Side-chain replacements in a minibinder against a PqqD family chaperone

The target was the HPr-rel-A system PqqD family peptide chaperone from Rubrivivax gelatinosus.

Target sequence: MLWSFASRPALHLRTWDDDASGIGYDERSGDTFVLGALALELIVMLQERGPLAAAAIVEDLALRLGTVQPSLAVDVDAELGHLAARGFVESLPT

Starting binder sequence: SERLLRIIEILKEILRRIKKTDADLTQFFINYESTKDGIDAILNMLDKLEKDDEEKQRDYLPKFINLVKQMVKVVGDEELKEMIKEAIRLFENA

Co-folded model of the target and the binder:
Amino acid sequence: MLWSFASRPALHLRTWDDDASGIGYDERSGDTFVLGALALELIVMLQERGPLAAAAIVEDLALRLGTVQPSLAVDVDAELGHLAARGFVESLPT
Amino acid sequence: SERLLRIIEILKEILRRIKKTDADLTQFFINYESTKDGIDAILNMLDKLEKDDEEKQRDYLPKFINLVKQMVKVVGDEELKEMIKEAIRLFENA
């Protein structure tokens, strides 16, 4: 299963240097919202390098964080589901 | 400028008041367990913005104003509506 950024919303993201959280603006709806660090990272990664399998996302995040934590895979899967429910990402058949 | 800092303080006060309510504003947050955690994230971002230069304050304030305006609409408190109107007027005159 591959994940892709859903190109339908025109999403604009703004962050600060520490990337602890971000503020997003959906140009289509005019809605503004707040993203936590994991949600922000997933959206940015899929916009820049998608489509990606969840395992590839986890591997890349683990490499960047310098650690491999078992909960990371579960957290990524859950967050992709939350983002999909809001229409920011979508799953593609492999 | 002192005007932009005053706008930031108005937004922070609105958020502090909203945080004391039972309002469910999770629609504005992705990757947060509760409205209170999301509001704390916004307050933290505003604290960082308060320390930024004026150019960054001008660039980001419209997004925060729009976010707080939307939250106040959901809460429905008339005093908070007047407070966000004042923040908007100050920004438009800056």

All structures and binding outcomes here were computed, and none was measured in an experiment.

1. The mutant with M to W at position 45 seemed, by prediction, to bind about as strongly as its parent, the starting design. From binder helix 2, methionine had rested against target W16, S21, G22 and V34. Tryptophan kept those neighbors and hydrogen-bonded to target D19, but the extra reach brought no evident gain and was not kept.

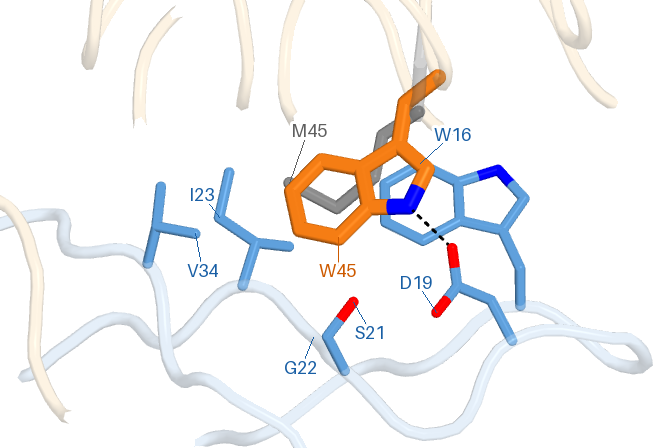
M to W at position 45, with the old side chain gray, the new one orange, and target residues including W16, D19 and V34 blue. The close-ups each come from a single predicted structure, whose polar contacts are dashed; the text follows the consensus of the predictions, so the two can differ.

2. I to H at position 30 produced modeled binding equivalent to the parent's. This binder loop residue kept its backbone hydrogen bonds to target V34 and G36, while trading nonpolar contact with target F33, A39 and F88 for hydrogen bonds to E79 and R86. Binder N31 lost its bonds to target L38 and E79, so gains and losses may have canceled. Isoleucine stayed.

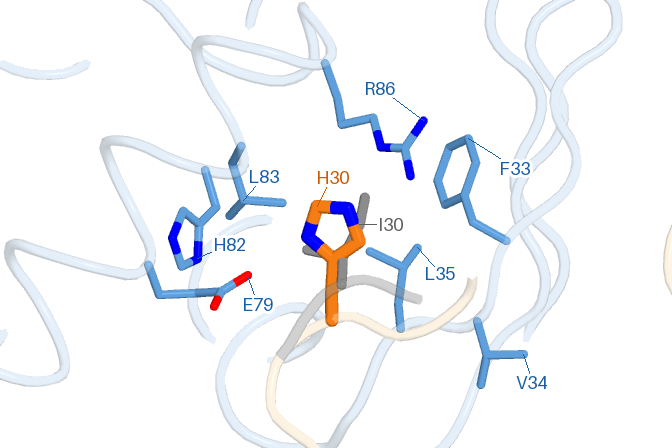
I to H at position 30, among target F33, L35, E79, H82 and R86.

3. Y to A at position 32 was tried with Q to I at position 70; binding dropped sharply, per the model. In the parent, the loop tyrosine lay along target V34, L35 and G36, and the helix 3 glutamine hydrogen-bonded to the backbone of target G30 and T32. The mutant could not be placed reliably on the target and was discarded. Losing either the ring or the amide could have been responsible.

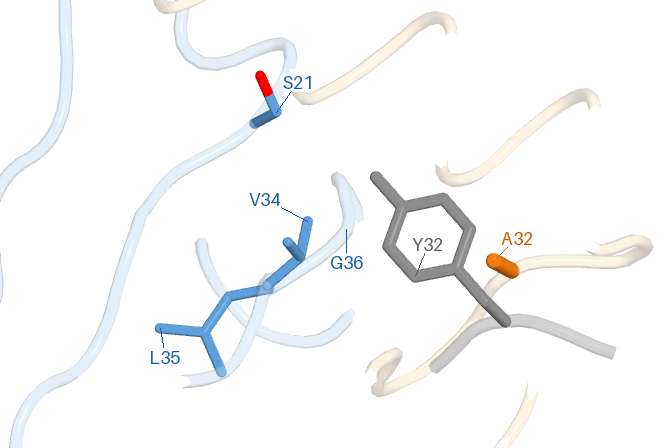
Y to A at position 32, beside target V34, L35 and G36.

4. I to L at position 30 had no appreciable predicted effect on binding. Leucine preserved the backbone bonds and still met target F33, L35, R86 and F88, giving up only A39. This largely nonpolar patch apparently accepted either isomer. The parent was unchanged.

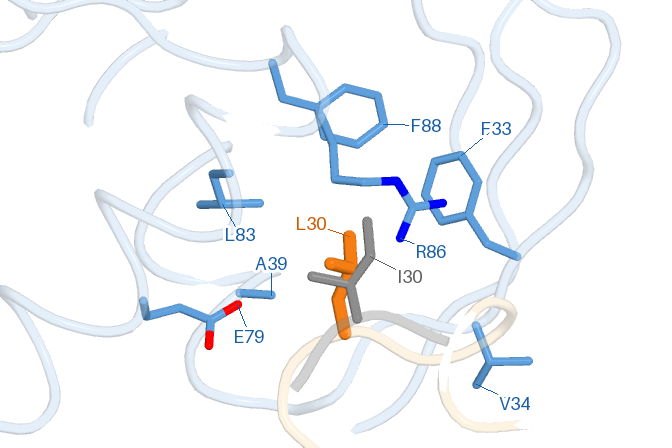
I to L at position 30, near target F33, A39, R86 and F88.

5. The expected effect on affinity of F to W at position 29 with M to T at position 45 was strongly detrimental. Both original residues had touched target V34, and the methionine also covered target W16, S21 and G22. No trustworthy complex emerged, and the pair was dropped. A larger ring might have crowded the loop, or a short, branched threonine might have weakened helix 2 and its packing.

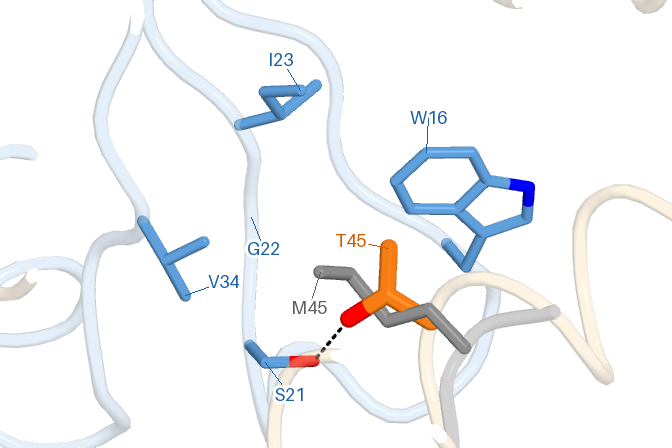
M to T at position 45, with target W16, S21, G22 and V34.

6. With Q to D at position 27 and Y to M at position 60, the binder appeared in the model to hold the target about as well as the parent did. Loop position 27 bonded to target R86 through its backbone, which aspartate could do equally. On helix 3, methionine took over the tyrosine's contact with target R14 and W16, suggesting that a ring was dispensable there. Neither replacement was retained.

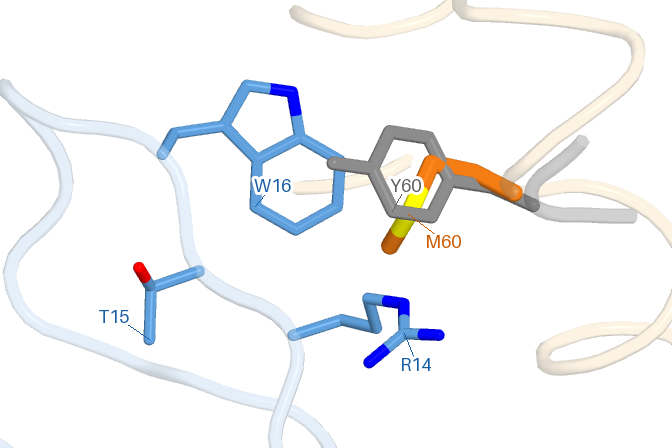
Y to M at position 60, next to target R14, T15 and W16.

7. Y to A at position 32 plus F to L at position 64 gave far looser predicted binding than the parent. Binder F64, on helix 3, had sat against target W16 and I23. The mutant's placement was too uncertain to read contacts from, and it was set aside. Both mutants with alanine at position 32 had now fared badly, which hinted that the ring over target V34 to G36 mattered, although neither isolated it.

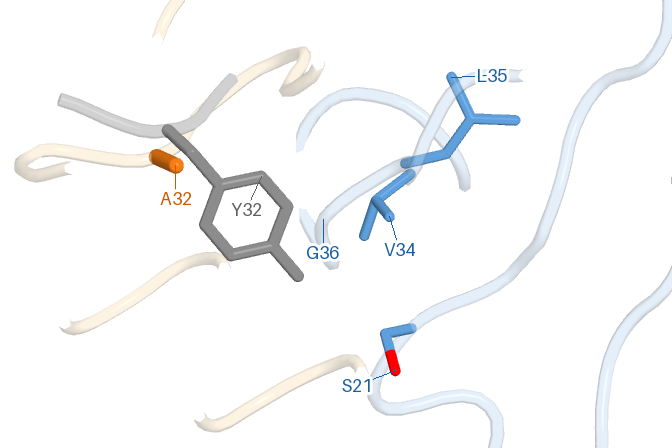
Y to A at position 32, with target S21, V34, L35 and G36.

8. D to G at position 52 and L to M at position 67 were tried together; computed binding held steady. Glycine removed a hydrogen bond from a binder loop to target W16. On helix 3, leucine had touched only target T32, whereas the longer methionine also reached I23 and V34. The added packing may have offset the loss, and the parent stood.

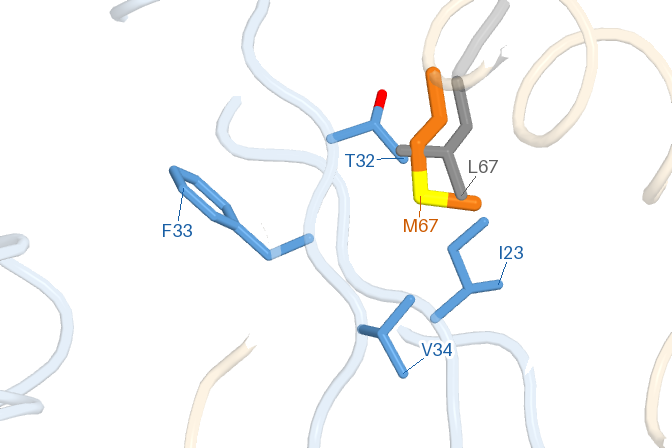
L to M at position 67, near target I23, T32 and V34.

9. K to I at position 48 with Y to W at position 60 was predicted to be neutral toward the target. Isoleucine, on helix 2, gave up the lysine's salt bridge to target D18 and only grazed W16. Tryptophan kept target R14 and W16 and extended to I23, perhaps compensating. Neither went forward.

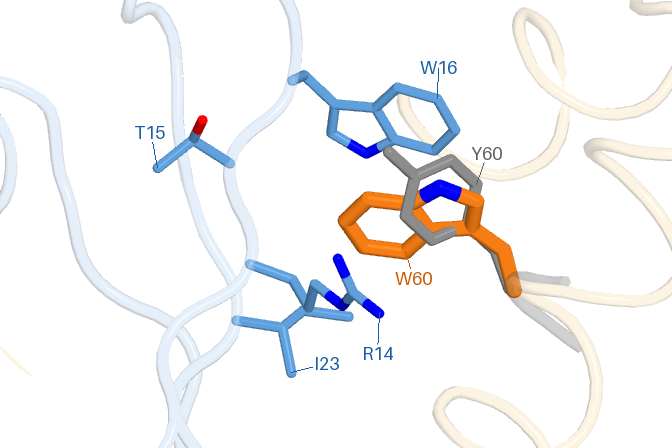
Y to W at position 60, beside target R14, W16 and I23.

10. For I to V at position 30 with Y to W at position 32, the modeled effect on affinity was detrimental. The smaller valine kept the backbone bonds and touched target L35 and L83, but no longer F33, A39, R86 or F88. Tryptophan met target S21 and left L35, while binder N31, between the two, lost its hydrogen bonds to target L38 and E79. The loop probably fitted less well, through either replacement or both, and the parent was kept.

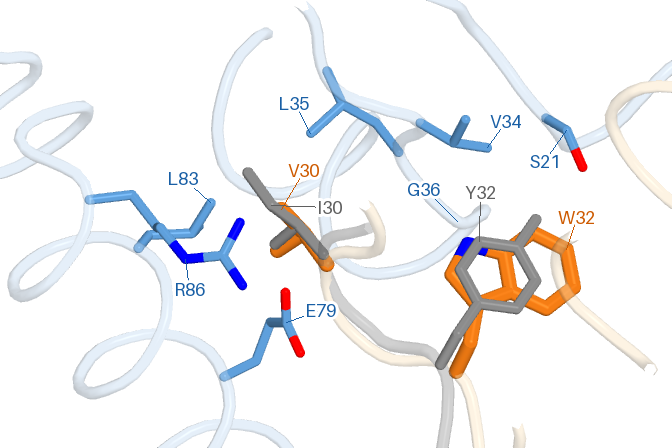
I to V at position 30 and Y to W at position 32, with target S21, V34, L35 and L83.

11. The mutant with K to W at position 63 seemed to bind more strongly than the parent in the prediction. The helix 3 lysine had only brushed target R14, I23 and T32. Tryptophan spread across the target's strands, contacting H12, L13, R14, I23, G24 and Y25, and binder L49 picked up target W16. Because target G24 has no side chain, it plausibly left room for a broad, flat ring to bury surface. This mutant became the parent.

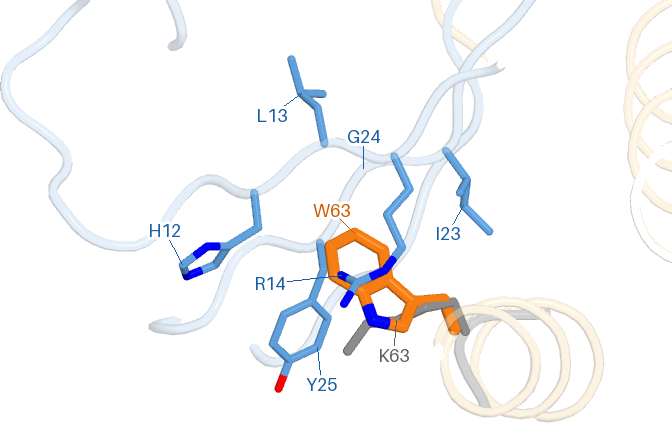
K to W at position 63, among target H12, L13, R14, I23, G24 and Y25.

12. E to P at position 33 with T to D at position 35 yielded computed binding on a level with the new parent's. Neither binder position, one in the loop and one in helix 2, made lasting contact with the target before or after, which likely explained the indifference. Neighboring binder Y32 gained a hydrogen bond to the backbone of target L35, but the pair was not adopted.

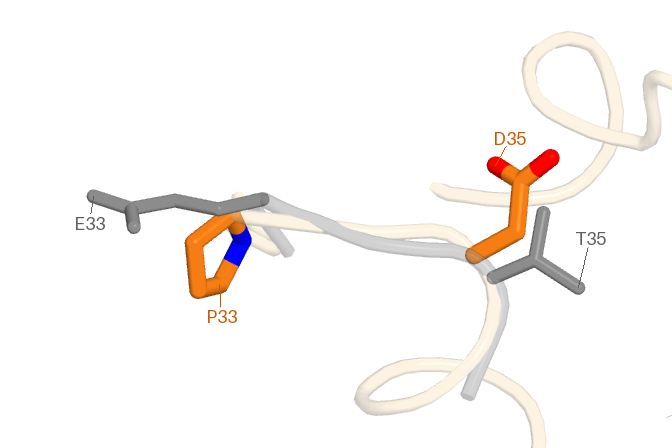
E to P at position 33 and T to D at position 35, with no target residue near enough to draw.

13. Y to F at position 32 was tried alongside I to T at position 42; binding rose, according to the model. Phenylalanine lacked the hydroxyl that bonded to target S21 in this parent, yet kept the ring against target V34, L35 and G36. On helix 2, threonine made only marginal contact with target V34, where isoleucine had packed. These local losses did not explain the gain, though binder K48 now leaned on target D18 and D19. Both replacements entered the parent, their contributions unresolved.

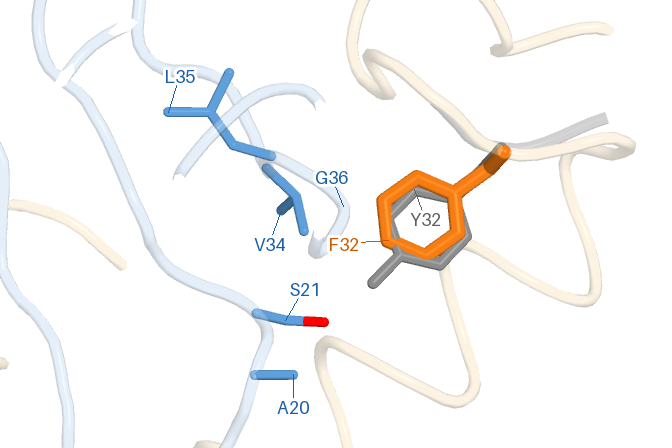
Y to F at position 32, alongside target S21, V34, L35 and G36.

14. F to E at position 28 with K to R at position 48 was highly unfavorable for predicted binding. Arginine preserved the salt bridge to target D18, with less packing around it. The loop, however, slipped: backbone pairing with target V34 moved from binder positions 28 and 30 to 29 and 31, and binder I30 left target F33. Putting a charge in place of the loop's phenylalanine was a plausible cause, though not tested alone. The mutant was rejected.

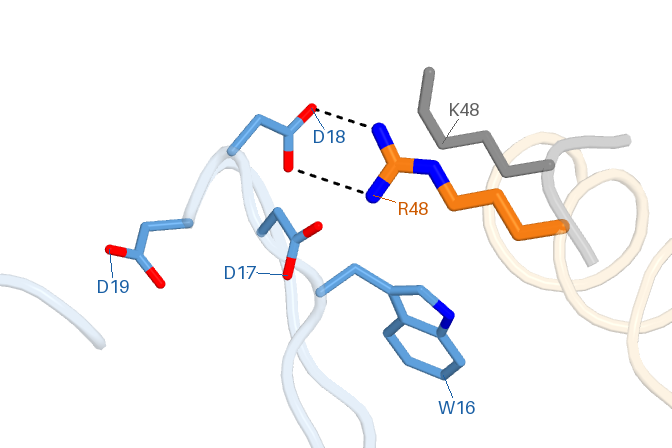
K to R at position 48, near target W16, D18 and D19.

15. From M to K at position 45 with D to F at position 52, no effect on affinity was expected. Lysine left target V34 but formed a salt bridge with D19 and a hydrogen bond with S21. Phenylalanine replaced the aspartate's hydrogen bond to target W16 with packing, as binder L49 and K56 lost touch with that ring. The exchanges seemed to balance, and the parent remained.

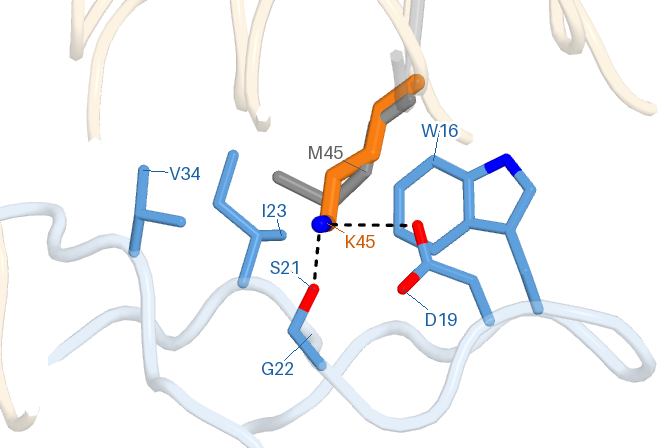
M to K at position 45, with target W16, D19, S21 and V34.

16. The mutant with Q to N at position 70 appeared to match the parent in modeled binding. Glutamine had hydrogen-bonded to target D31 and the backbone of target T32, whereas the shorter asparagine held no consistent contact. Those bonds were probably worth little, as is common where water can substitute. Glutamine was retained.

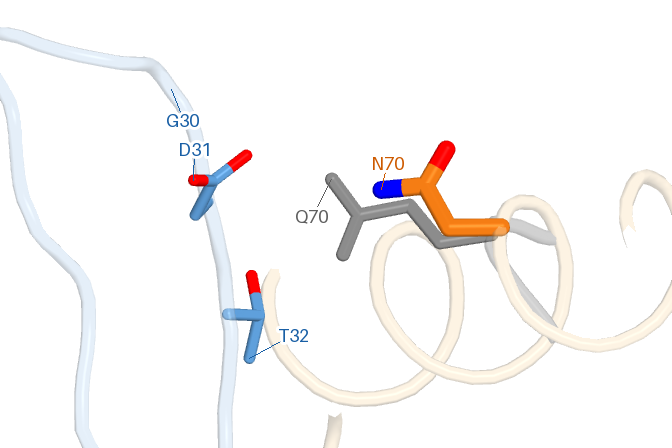
Q to N at position 70, beside target G30, D31 and T32.

17. Q to K at position 27 with M to L at position 45 produced tighter predicted binding than the parent. Binder position 27 kept its backbone bond to target R86. Leucine stayed on target W16, S21 and G22 and exchanged V34 for D19. Meanwhile binder T42 settled against target V34, and binder D52 gained a salt bridge to target R14 as binder D59 lost one. Leucine may have seated helix 2 better, but the lysine could also have contributed. Both were kept.

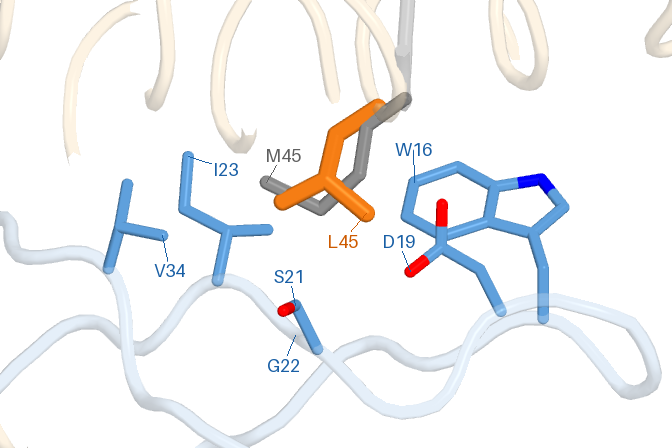
M to L at position 45, among target W16, D19, S21 and G22.

Mutant 17 was the best design overall, with predicted binding far stronger than the start's. It carried Q to K at position 27, Y to F at 32, I to T at 42, M to L at 45 and K to W at 63.

Final binder sequence: SERLLRIIEILKEILRRIKKTDADLTKFFINFESTKDGIDATLNLLDKLEKDDEEKQRDYLPWFINLVKQMVKVVGDEELKEMIKEAIRLFENA

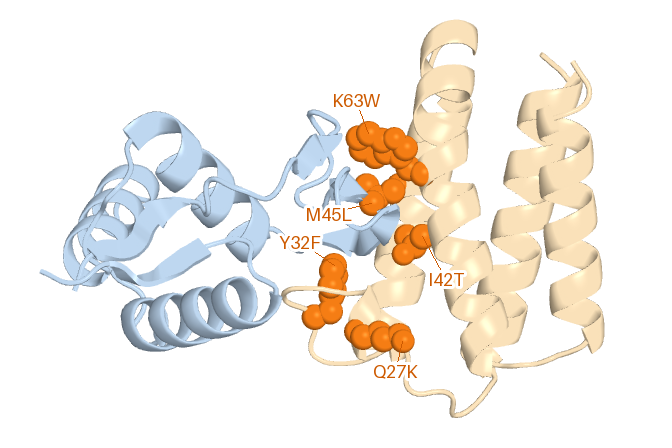
The final complex, with the target pale blue, the binder pale orange and the side chains that differ from the start as orange spheres.

The predictions favored a binder loop whose backbone paired with target V34 and G36 through positions 28 and 30. Isoleucine or leucine at binder position 30 suited the patch of target F33, L35 and F88, and histidine was tolerated. Binder N31 supplied hydrogen bonds to target L38 and E79, and position 32 did well with a single aromatic ring, with no need for a hydroxyl.

On the helices, the clearest predicted gain from one replacement came from tryptophan at binder position 63, lying across the target's strands. The best design also surrounded target W16 with nonpolar binder L45, L49 and F64, flanked by salt bridges from binder K48 to target D18 and from binder D52 to target R14. Binder positions 27, 45, 60 and 70 accepted some variety, and extra polar contacts did not reliably help. The predictions argued against alanine at binder position 32, glutamate at 28, tryptophan at 29 with threonine at 45, and valine at 30 with tryptophan at 32. All of these came from double mutants, but each altered the nonpolar residues of the loop lying along the target's strand.